Interviewer: The target is a bacterial ribosome-associated protein: MPGMGFSYPGGVHETFVLSTDYIALCDLLKYCGVTDTGGEAKQLVAAGLVMVDGEVELRKARKIRAGQTVTGDGFEIEVEG

The starting nanobody is: QVQLVESGGGLVQAGDSLRLSCAASGRTSILDKDGWFRQALGKEREFVAVIKNLNDKTYYTDSVKGRFTISRDNAKNTVYLQMNSLKPEDTAVYYCARVRGLSIRLFLKGGGVDYWGQGTQVTVSS

Here is the predicted structure of the unmutated complex.
């Protein structure tokens, strides 16, 4: 059935395709809909609730590049070139 | 798996108050937005109020601002809608809703709600 594939009720699961060399972590979170604003994205990162490639990231402007995965409770973003 | 159960609806007169409760079961997330929609007979379901778990920021549809207050009790995993100065046009089935990780703008349009309650009837007589 269509819709059985939404295996993430209450979450964001998507692939983000870069149009540039990188995207700042907080911008990625906002653009993918994890948060509504950049300020909320910065708050989430500062709280240690965001992981990059399985490791907690506290830097709000961390450059995210193709091949990296950004995760947390309720989201998983795979970044591609 | 999240289940949402509304309570507190009933029949009241214009000017009265009611408090709706939405008890949630299952796991919560800091990304959750919990809110209320309502559907009057013959009309589309419409947004009423929402509270964001991340920062407790609230939003209301214009027709209820100043009269309705949404709040959350994290210990009880429960969201409340205090409805004061009720009007006949507030008559509707009220639905609790939860969305995780979607923008508030999409939620306000009814898009992407992950969990709905079964609804509780509020009837306001003139």
């Amino acid at each position: 059935m269509p819709g059985m594939g939404f295996s993430y009720p209450g979450g964001v699961h998507e692939t983000f395709v870069l149009s540039t060399d990188y995207i700042a972590l907080c911008d990625l979170l906002k653009y993918c809909g994890v948060t509504d604003t950049g300020g909320e994205a910065k708050q989430l990162v500062a709280a240690g609730l965001v992981m990059v490639d399985g490791e907690v990231e506290l830097r709000k402007a961390r450059k995210i590049r193709a091949g990296q995965t950004v995760t947390g409770d309720g989201f998983e973003i795979e970044v591609e070139g | 798996q999240v289940q949402l159960v509304e309570s507190g609806g009933g029949l009241v007169q214009a000017g009265d108050s009611l408090r709706l409760s939405c008890a949630a079961s299952g796991r919560t997330s800091i990304l959750d937005k919990d809110g209320w929609f309502r559907q009057a007979l013959g009309k589309e379901r419409e947004f009423v109020a929402v509270i964001k778990n991340l920062n407790d920021k609230t939003y209301y549809t214009d027709s209820v601002k100043g009269r309705f207050t949404i709040s959350r009790d994290n210990a009880k995993n429960t969201v409340y809608l205090q409805m004061n100065s009720l009007k006949p046009e507030d008559t509707a089935v009220y639905y609790c809703a939860r969305v995780r990780g979607l923008s508030i703008r999409l939620f306000l349009k009814g898009g992407g709600v992950d969990y709905w309650g079964q609804g509780t009837q509020v009837t306001v007589s003139s």

What does the site look like?

Designer: Numbering each chain sequentially, it includes the target's acidic D36, E40 and D73, hydrophobic V34, L44 and L49, and loop glycines G10, G11, G33 and G74. All structures and binding outcomes here are predictions, with no measurements behind them.

Interviewer: What does L31A+R100E do to the nanobody?

Designer: It is expected to be a weaker binder, so the starting design remains the parent. The substitutions shorten a CDR1 side chain and reverse a CDR3 charge. Neither design can be placed reliably on the target, so contacts offer no explanation.

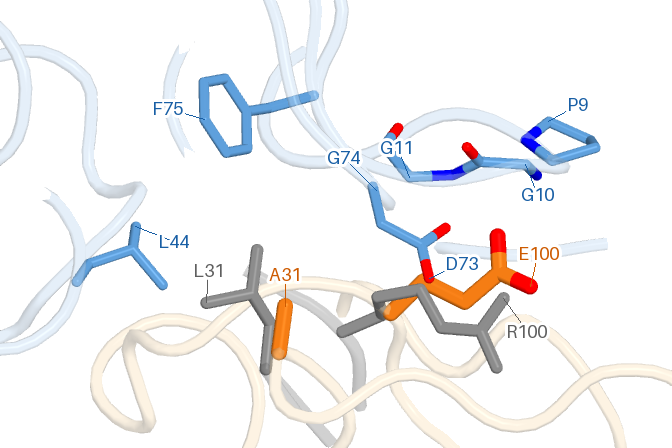
R100E and L31A near target G10, G11 and L44, with old side chains gray, new ones orange and target residues blue. These views use one predicted model apiece and draw its polar contacts as dashes; the description keeps to bonds found in a majority of the models.

Interviewer: And L31I+S103R+R105K?

Designer: This variant is far more likely to bind, by the model, and becomes the parent. A defined pose emerges: I31 in CDR1 rests against target V34 and G74, while R103 in CDR3 hydrogen-bonds to the backbone of target K30 and Y31. Binder K105 has no consistent partner. Branched isoleucine may fit that surface, and arginine can reach carbonyls that serine cannot, but their contributions aren't separated.

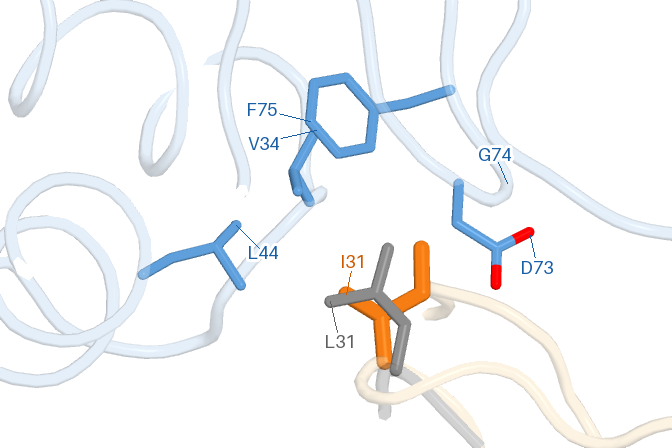
L31I beside target V34, L44 and G74.

Interviewer: From there, what about K33R+N55D+R103S?

Designer: Expect a much weaker binder, with no reliable pose. In the parent, K33 forms a salt bridge with target D36, and N55 in CDR2 hydrogen-bonds to target E40. Arginine preserves the lysine's charge, but aspartate could repel that glutamate, and serine is probably too short for binder R103's backbone bonds. The parent stays.

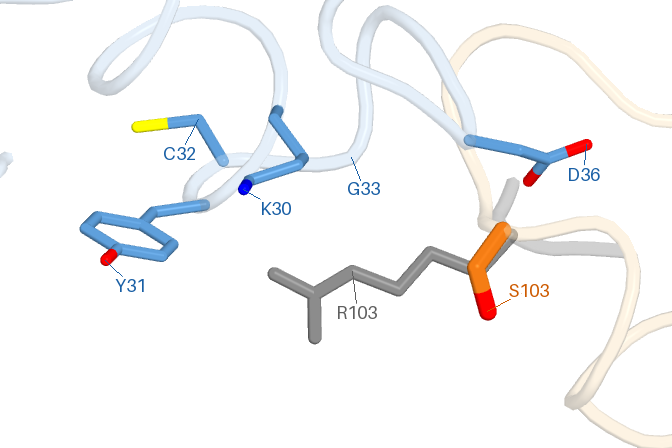
R103S with target K30, Y31 and D36.

Interviewer: How does R27A+N55H+R100D fare?

Designer: By the model, it is far less likely to bind, and its placement is uncertain. The parent's R27 pairs with target D73, which alanine cannot do. Its R100 lies against target G10, G11 and G74, with a main-chain hydrogen bond to target G11. Losing both arginines and adding an acid plausibly suits this acidic site poorly, while histidine may disturb the bond to target E40.

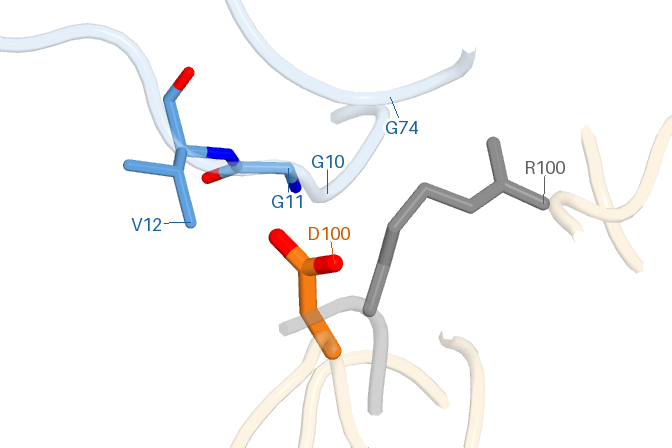
R100D laid onto the parent's pose, near target G10, G11 and G74.

Interviewer: What happens with I31V+I104V?

Designer: A much weaker binder is expected, without a settled pose. Binder I31 contacts target V34 and G74, while binder I104 leans on target D36 and hydrogen-bonds to it through its own backbone. Each valine is just one carbon smaller, which suggests that close packing matters at one or both positions.

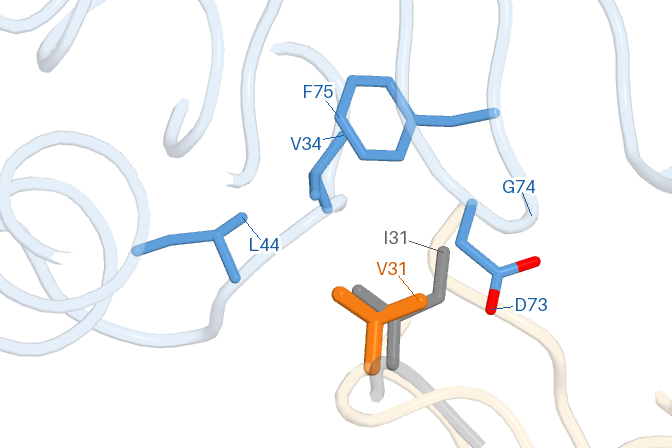
I31V near target V34, L44 and G74.

Interviewer: And S29G+L102E?

Designer: It is about as likely to bind as the parent, by the model, and isn't carried forward. Binder S29 hydrogen-bonds to the backbone of target D73, whereas glycine only brushes that residue. At binder position 102, leucine and glutamate both just graze target G33 and D36. Neither original side chain seems essential, unless the effects cancel.

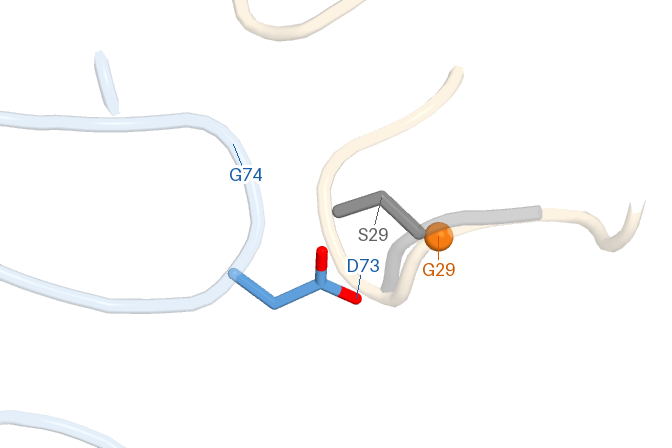
S29G beside target D73 and G74.

Interviewer: What comes of N53Q+D56G+L102I+V113I?

Designer: This is expected to be a stronger binder, and it becomes the parent. The two CDR2 positions have no lasting contacts before or after. In CDR3, I102 skims target G33 and D36 as leucine does, and I113 now just reaches target S7. The pose shifts, bringing binder R103 against target G33 and binder Y115 against target F6. The benefit may be indirect, through loop shape, and can't be assigned to one substitution.

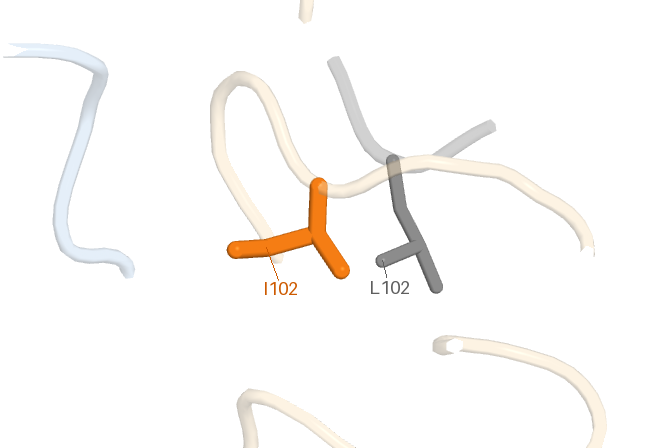
L102I, with no target residue close enough to be drawn.

Interviewer: What about I31L+K33Q+R103S?

Designer: The model makes it far less likely to bind, so the parent stands. At binder position 31, leucine keeps target L44 but trades target V34 and G74 for D73. Neutral glutamine loses the salt bridge to target D36. Binder S103 hydrogen-bonds to that aspartate, giving up arginine's contacts with target Y31 and G33. In the shifted pose, binder I102 gains packing while binder I30 and R100 lose some. The new contacts apparently don't compensate.

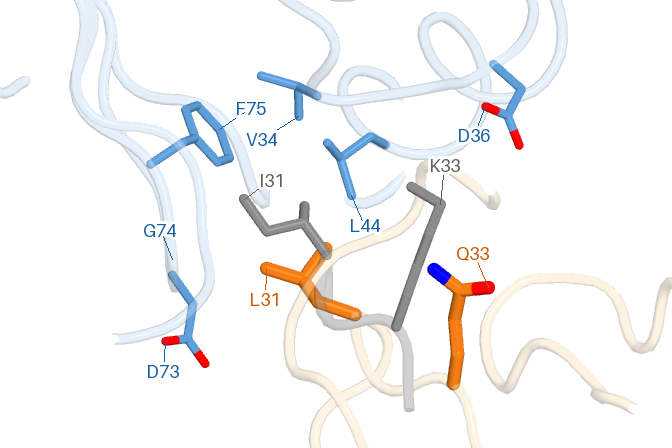
I31L and K33Q with target V34, D36, L44 and D73.

Interviewer: How about S29E+L54P+I113V?

Designer: That variant is expected to be a far weaker binder, and has no dependable pose. The parent's L54 sits against target E40 and Q43, bonding to the latter through its backbone. Proline restricts that backbone and removes its amide hydrogen. Glutamate at binder position 29 would also approach acidic target D73, and valine shortens a marginal contact with target S7. Any of these could contribute.

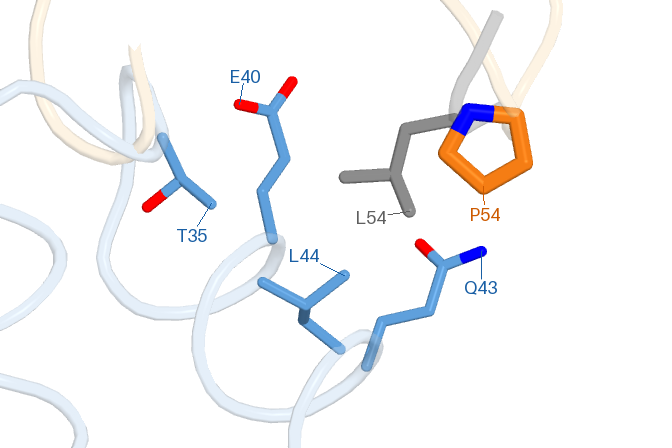
L54P laid onto the parent's pose, near target E40 and Q43.

Interviewer: And I31L+G101R+R103S+G112N?

Designer: Binding is much less likely, by the model, and no clear pose forms. Binder I31's packing and R103's backbone bond are again at stake. In the parent, G101 lightly touches target V12 and G33, and its G112 brushes target Y8. Larger residues could crowd those spots or restrict how CDR3 bends.

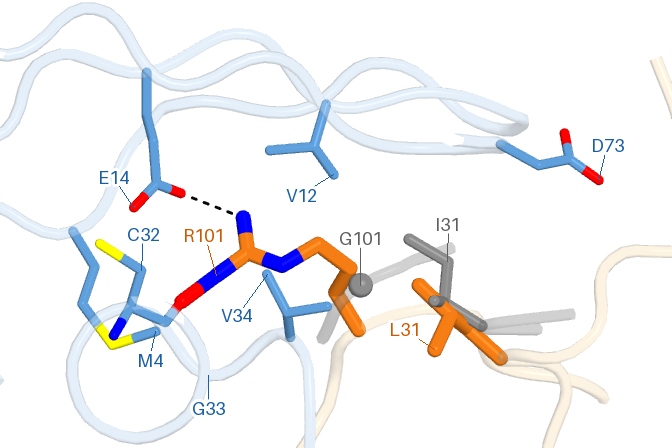
G101R and I31L near target V12, G33 and V34.

Interviewer: What does N55T+I113P give?

Designer: It is expected to be a much weaker binder. Threonine still touches target E40 but loses asparagine's hydrogen bond, and proline loses the faint contact with target S7. As the pose moves, binder R103 gains a bond to the backbone of target K30 but leaves target G33, and binder Y115 leaves target F6. The lost hydrogen bond or a constrained CDR3 may be responsible.

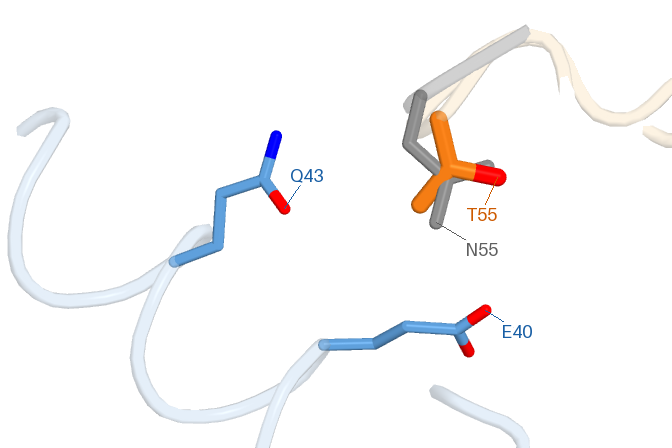
N55T beside target E40 and Q43.

Interviewer: And V99A+Y115M?

Designer: By the model, this one is more likely to bind, and it becomes the parent. Binder position 99 has no stable target contact with either residue, and methionine gives up tyrosine's packing against target F6. The pose shifts, but the contacts don't explain the gain.

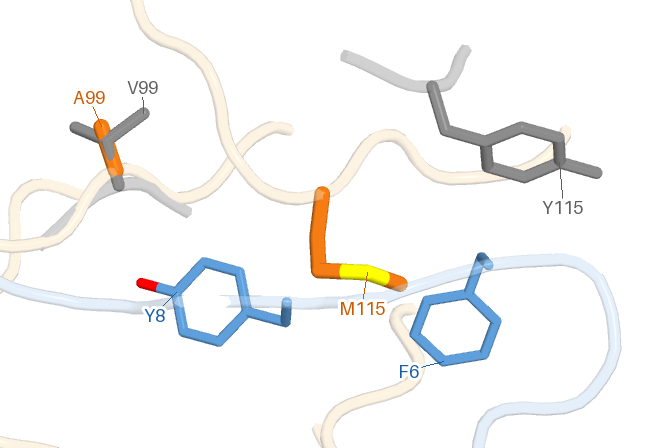
Y115M and V99A near target F6 and Y8, with the old binder laid onto the new pose.

Interviewer: How does R27I+I30T+A99E compare?

Designer: A far weaker binder is expected, so it is set aside. Binder I27 cannot keep the salt bridge to target D73. Smaller, polar binder T30 retains target L49 but loses target L44, and binder E99 finds no partner. In the altered pose, binder R100 pairs with target D73, while binder K33 loses target D36. The CDR1 contacts may depend on one another.

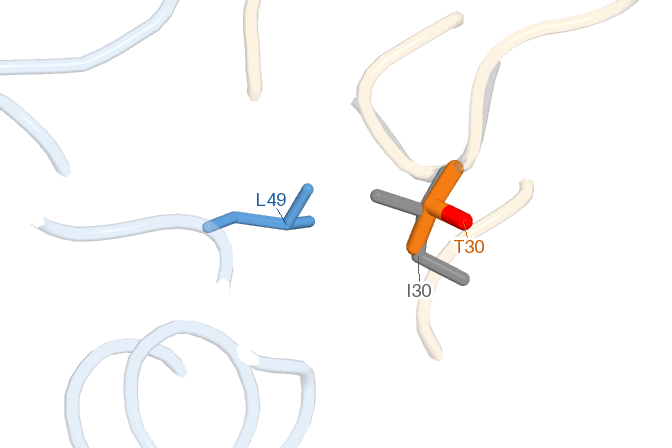
I30T beside target L49, with the old binder laid onto the new pose.

Interviewer: What about I31L+R100Q+R103F+M115Y?

Designer: It is far less likely to bind, by the model, and cannot be placed with confidence. Phenylalanine cannot donate binder R103's hydrogen bond to target Y31. Glutamine removes the charge lying along target G10 and G11, and leucine changes the shape facing target G74. Restoring binder Y115, where methionine has no steady partner, doesn't rescue the combination.

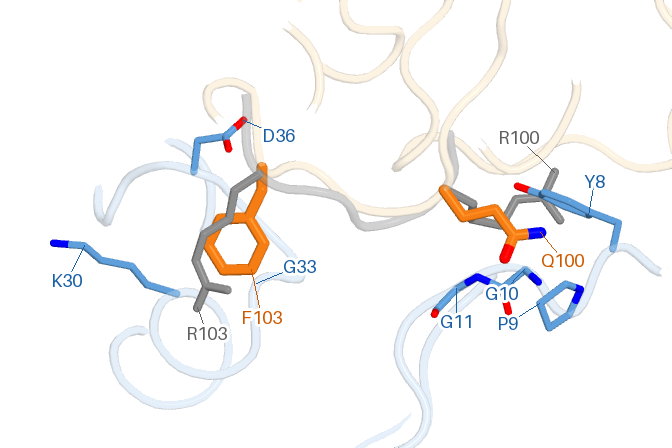
R103F and R100Q laid onto the parent's pose, near target G10, G11, K30 and G33.

Interviewer: And S29D+K33F+K52R+R98Y?

Designer: The expectation is a much weaker binder with no defined pose. In the parent, K33 and K52 both form salt bridges with target D36, and the latter also reaches target E40. Phenylalanine removes one charge, and bulkier arginine may fit the other spot poorly. Aspartate adds an acid near target D73. Binder R98 has no regular target contact, so tyrosine there might act indirectly.

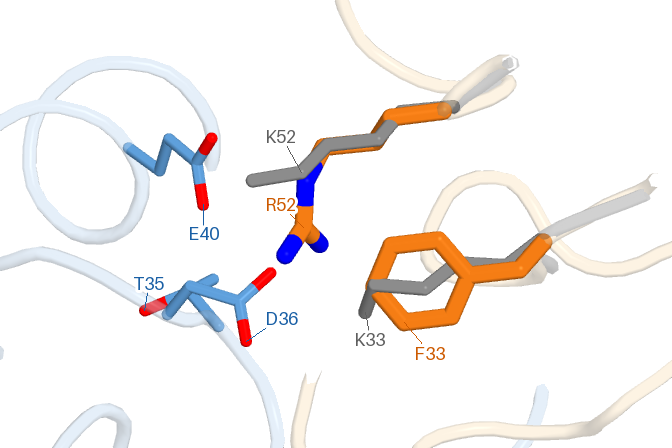
K52R and K33F laid onto the parent's pose, near target T35, D36 and E40.

Interviewer: What happens with L54N+R100Q+R103K+I104P?

Designer: The model rates it far less likely to bind, with its position unresolved. Asparagine replaces the leucine lying against target E40 and Q43, and glutamine shortens the side chain along target G10 and G11. Lysine keeps binder R103's charge but lacks its flat hydrogen-bonding group. Proline probably removes binder I104's backbone bond to target D36. These effects can't be separated.

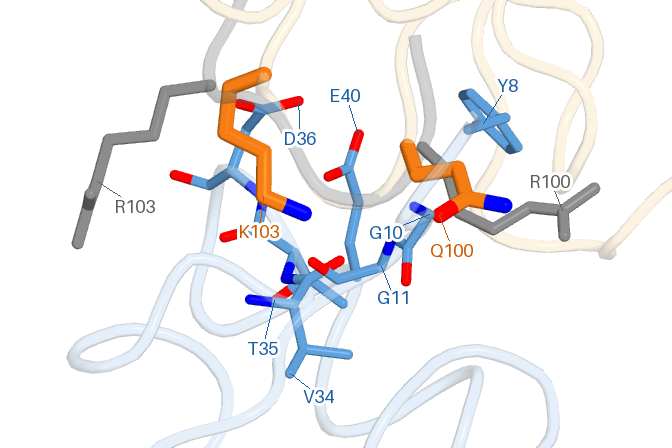
R103K and R100Q laid onto the parent's pose, near target G10, G11 and D36.

Interviewer: Which design comes out best overall?

Designer: The one carrying L31I+N53Q+D56G+V99A+L102I+S103R+R105K+V113I+Y115M. It is expected to be a far stronger binder than the start, with moderate confidence in its predicted interface. Its sequence is: QVQLVESGGGLVQAGDSLRLSCAASGRTSIIDKDGWFRQALGKEREFVAVIKQLNGKTYYTDSVKGRFTISRDNAKNTVYLQMNSLKPEDTAVYYCARARGIRIKLFLKGGGIDMWGQGTQVTVSS

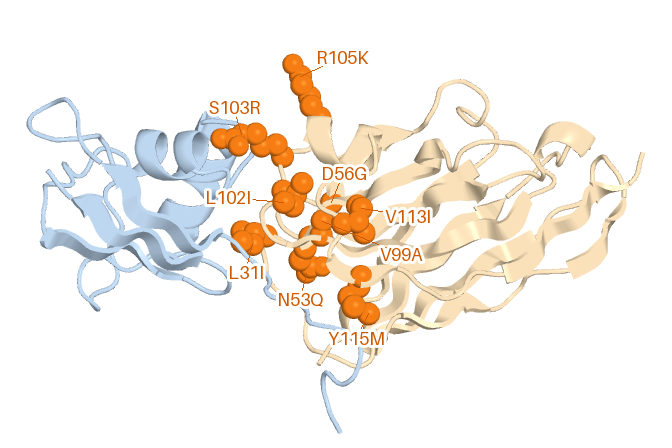
The final complex, with the target pale blue, the binder pale orange and side chains that differ from the start as orange spheres.

Interviewer: So what does this target want from a binder?

Designer: The predictions favor positive side chains facing its acids: binder R27 at target D73, binder K33 and K52 at target D36, and that same K52 at target E40, alongside the neutral hydrogen-bond donor N55. They favor long arginines at binder positions 100 and 103, lying along target glycines, with the latter bonding to the backbone of target Y31.

Packing comes from aliphatic side chains: binder I30 on target L44 and L49, binder I31 on target G74, binder L54 on target E40 and Q43, and binder I104 on target D36. Binder positions 29 and 102 look more tolerant.

Because the substitutions come in groups, individual roles are inferences. Still, the predictions argue against removing those positive charges, placing acids at binder positions 29, 55 or 100, shrinking the interface isoleucines, or putting proline at binder positions 54 and 104, where the backbone itself bonds to the target.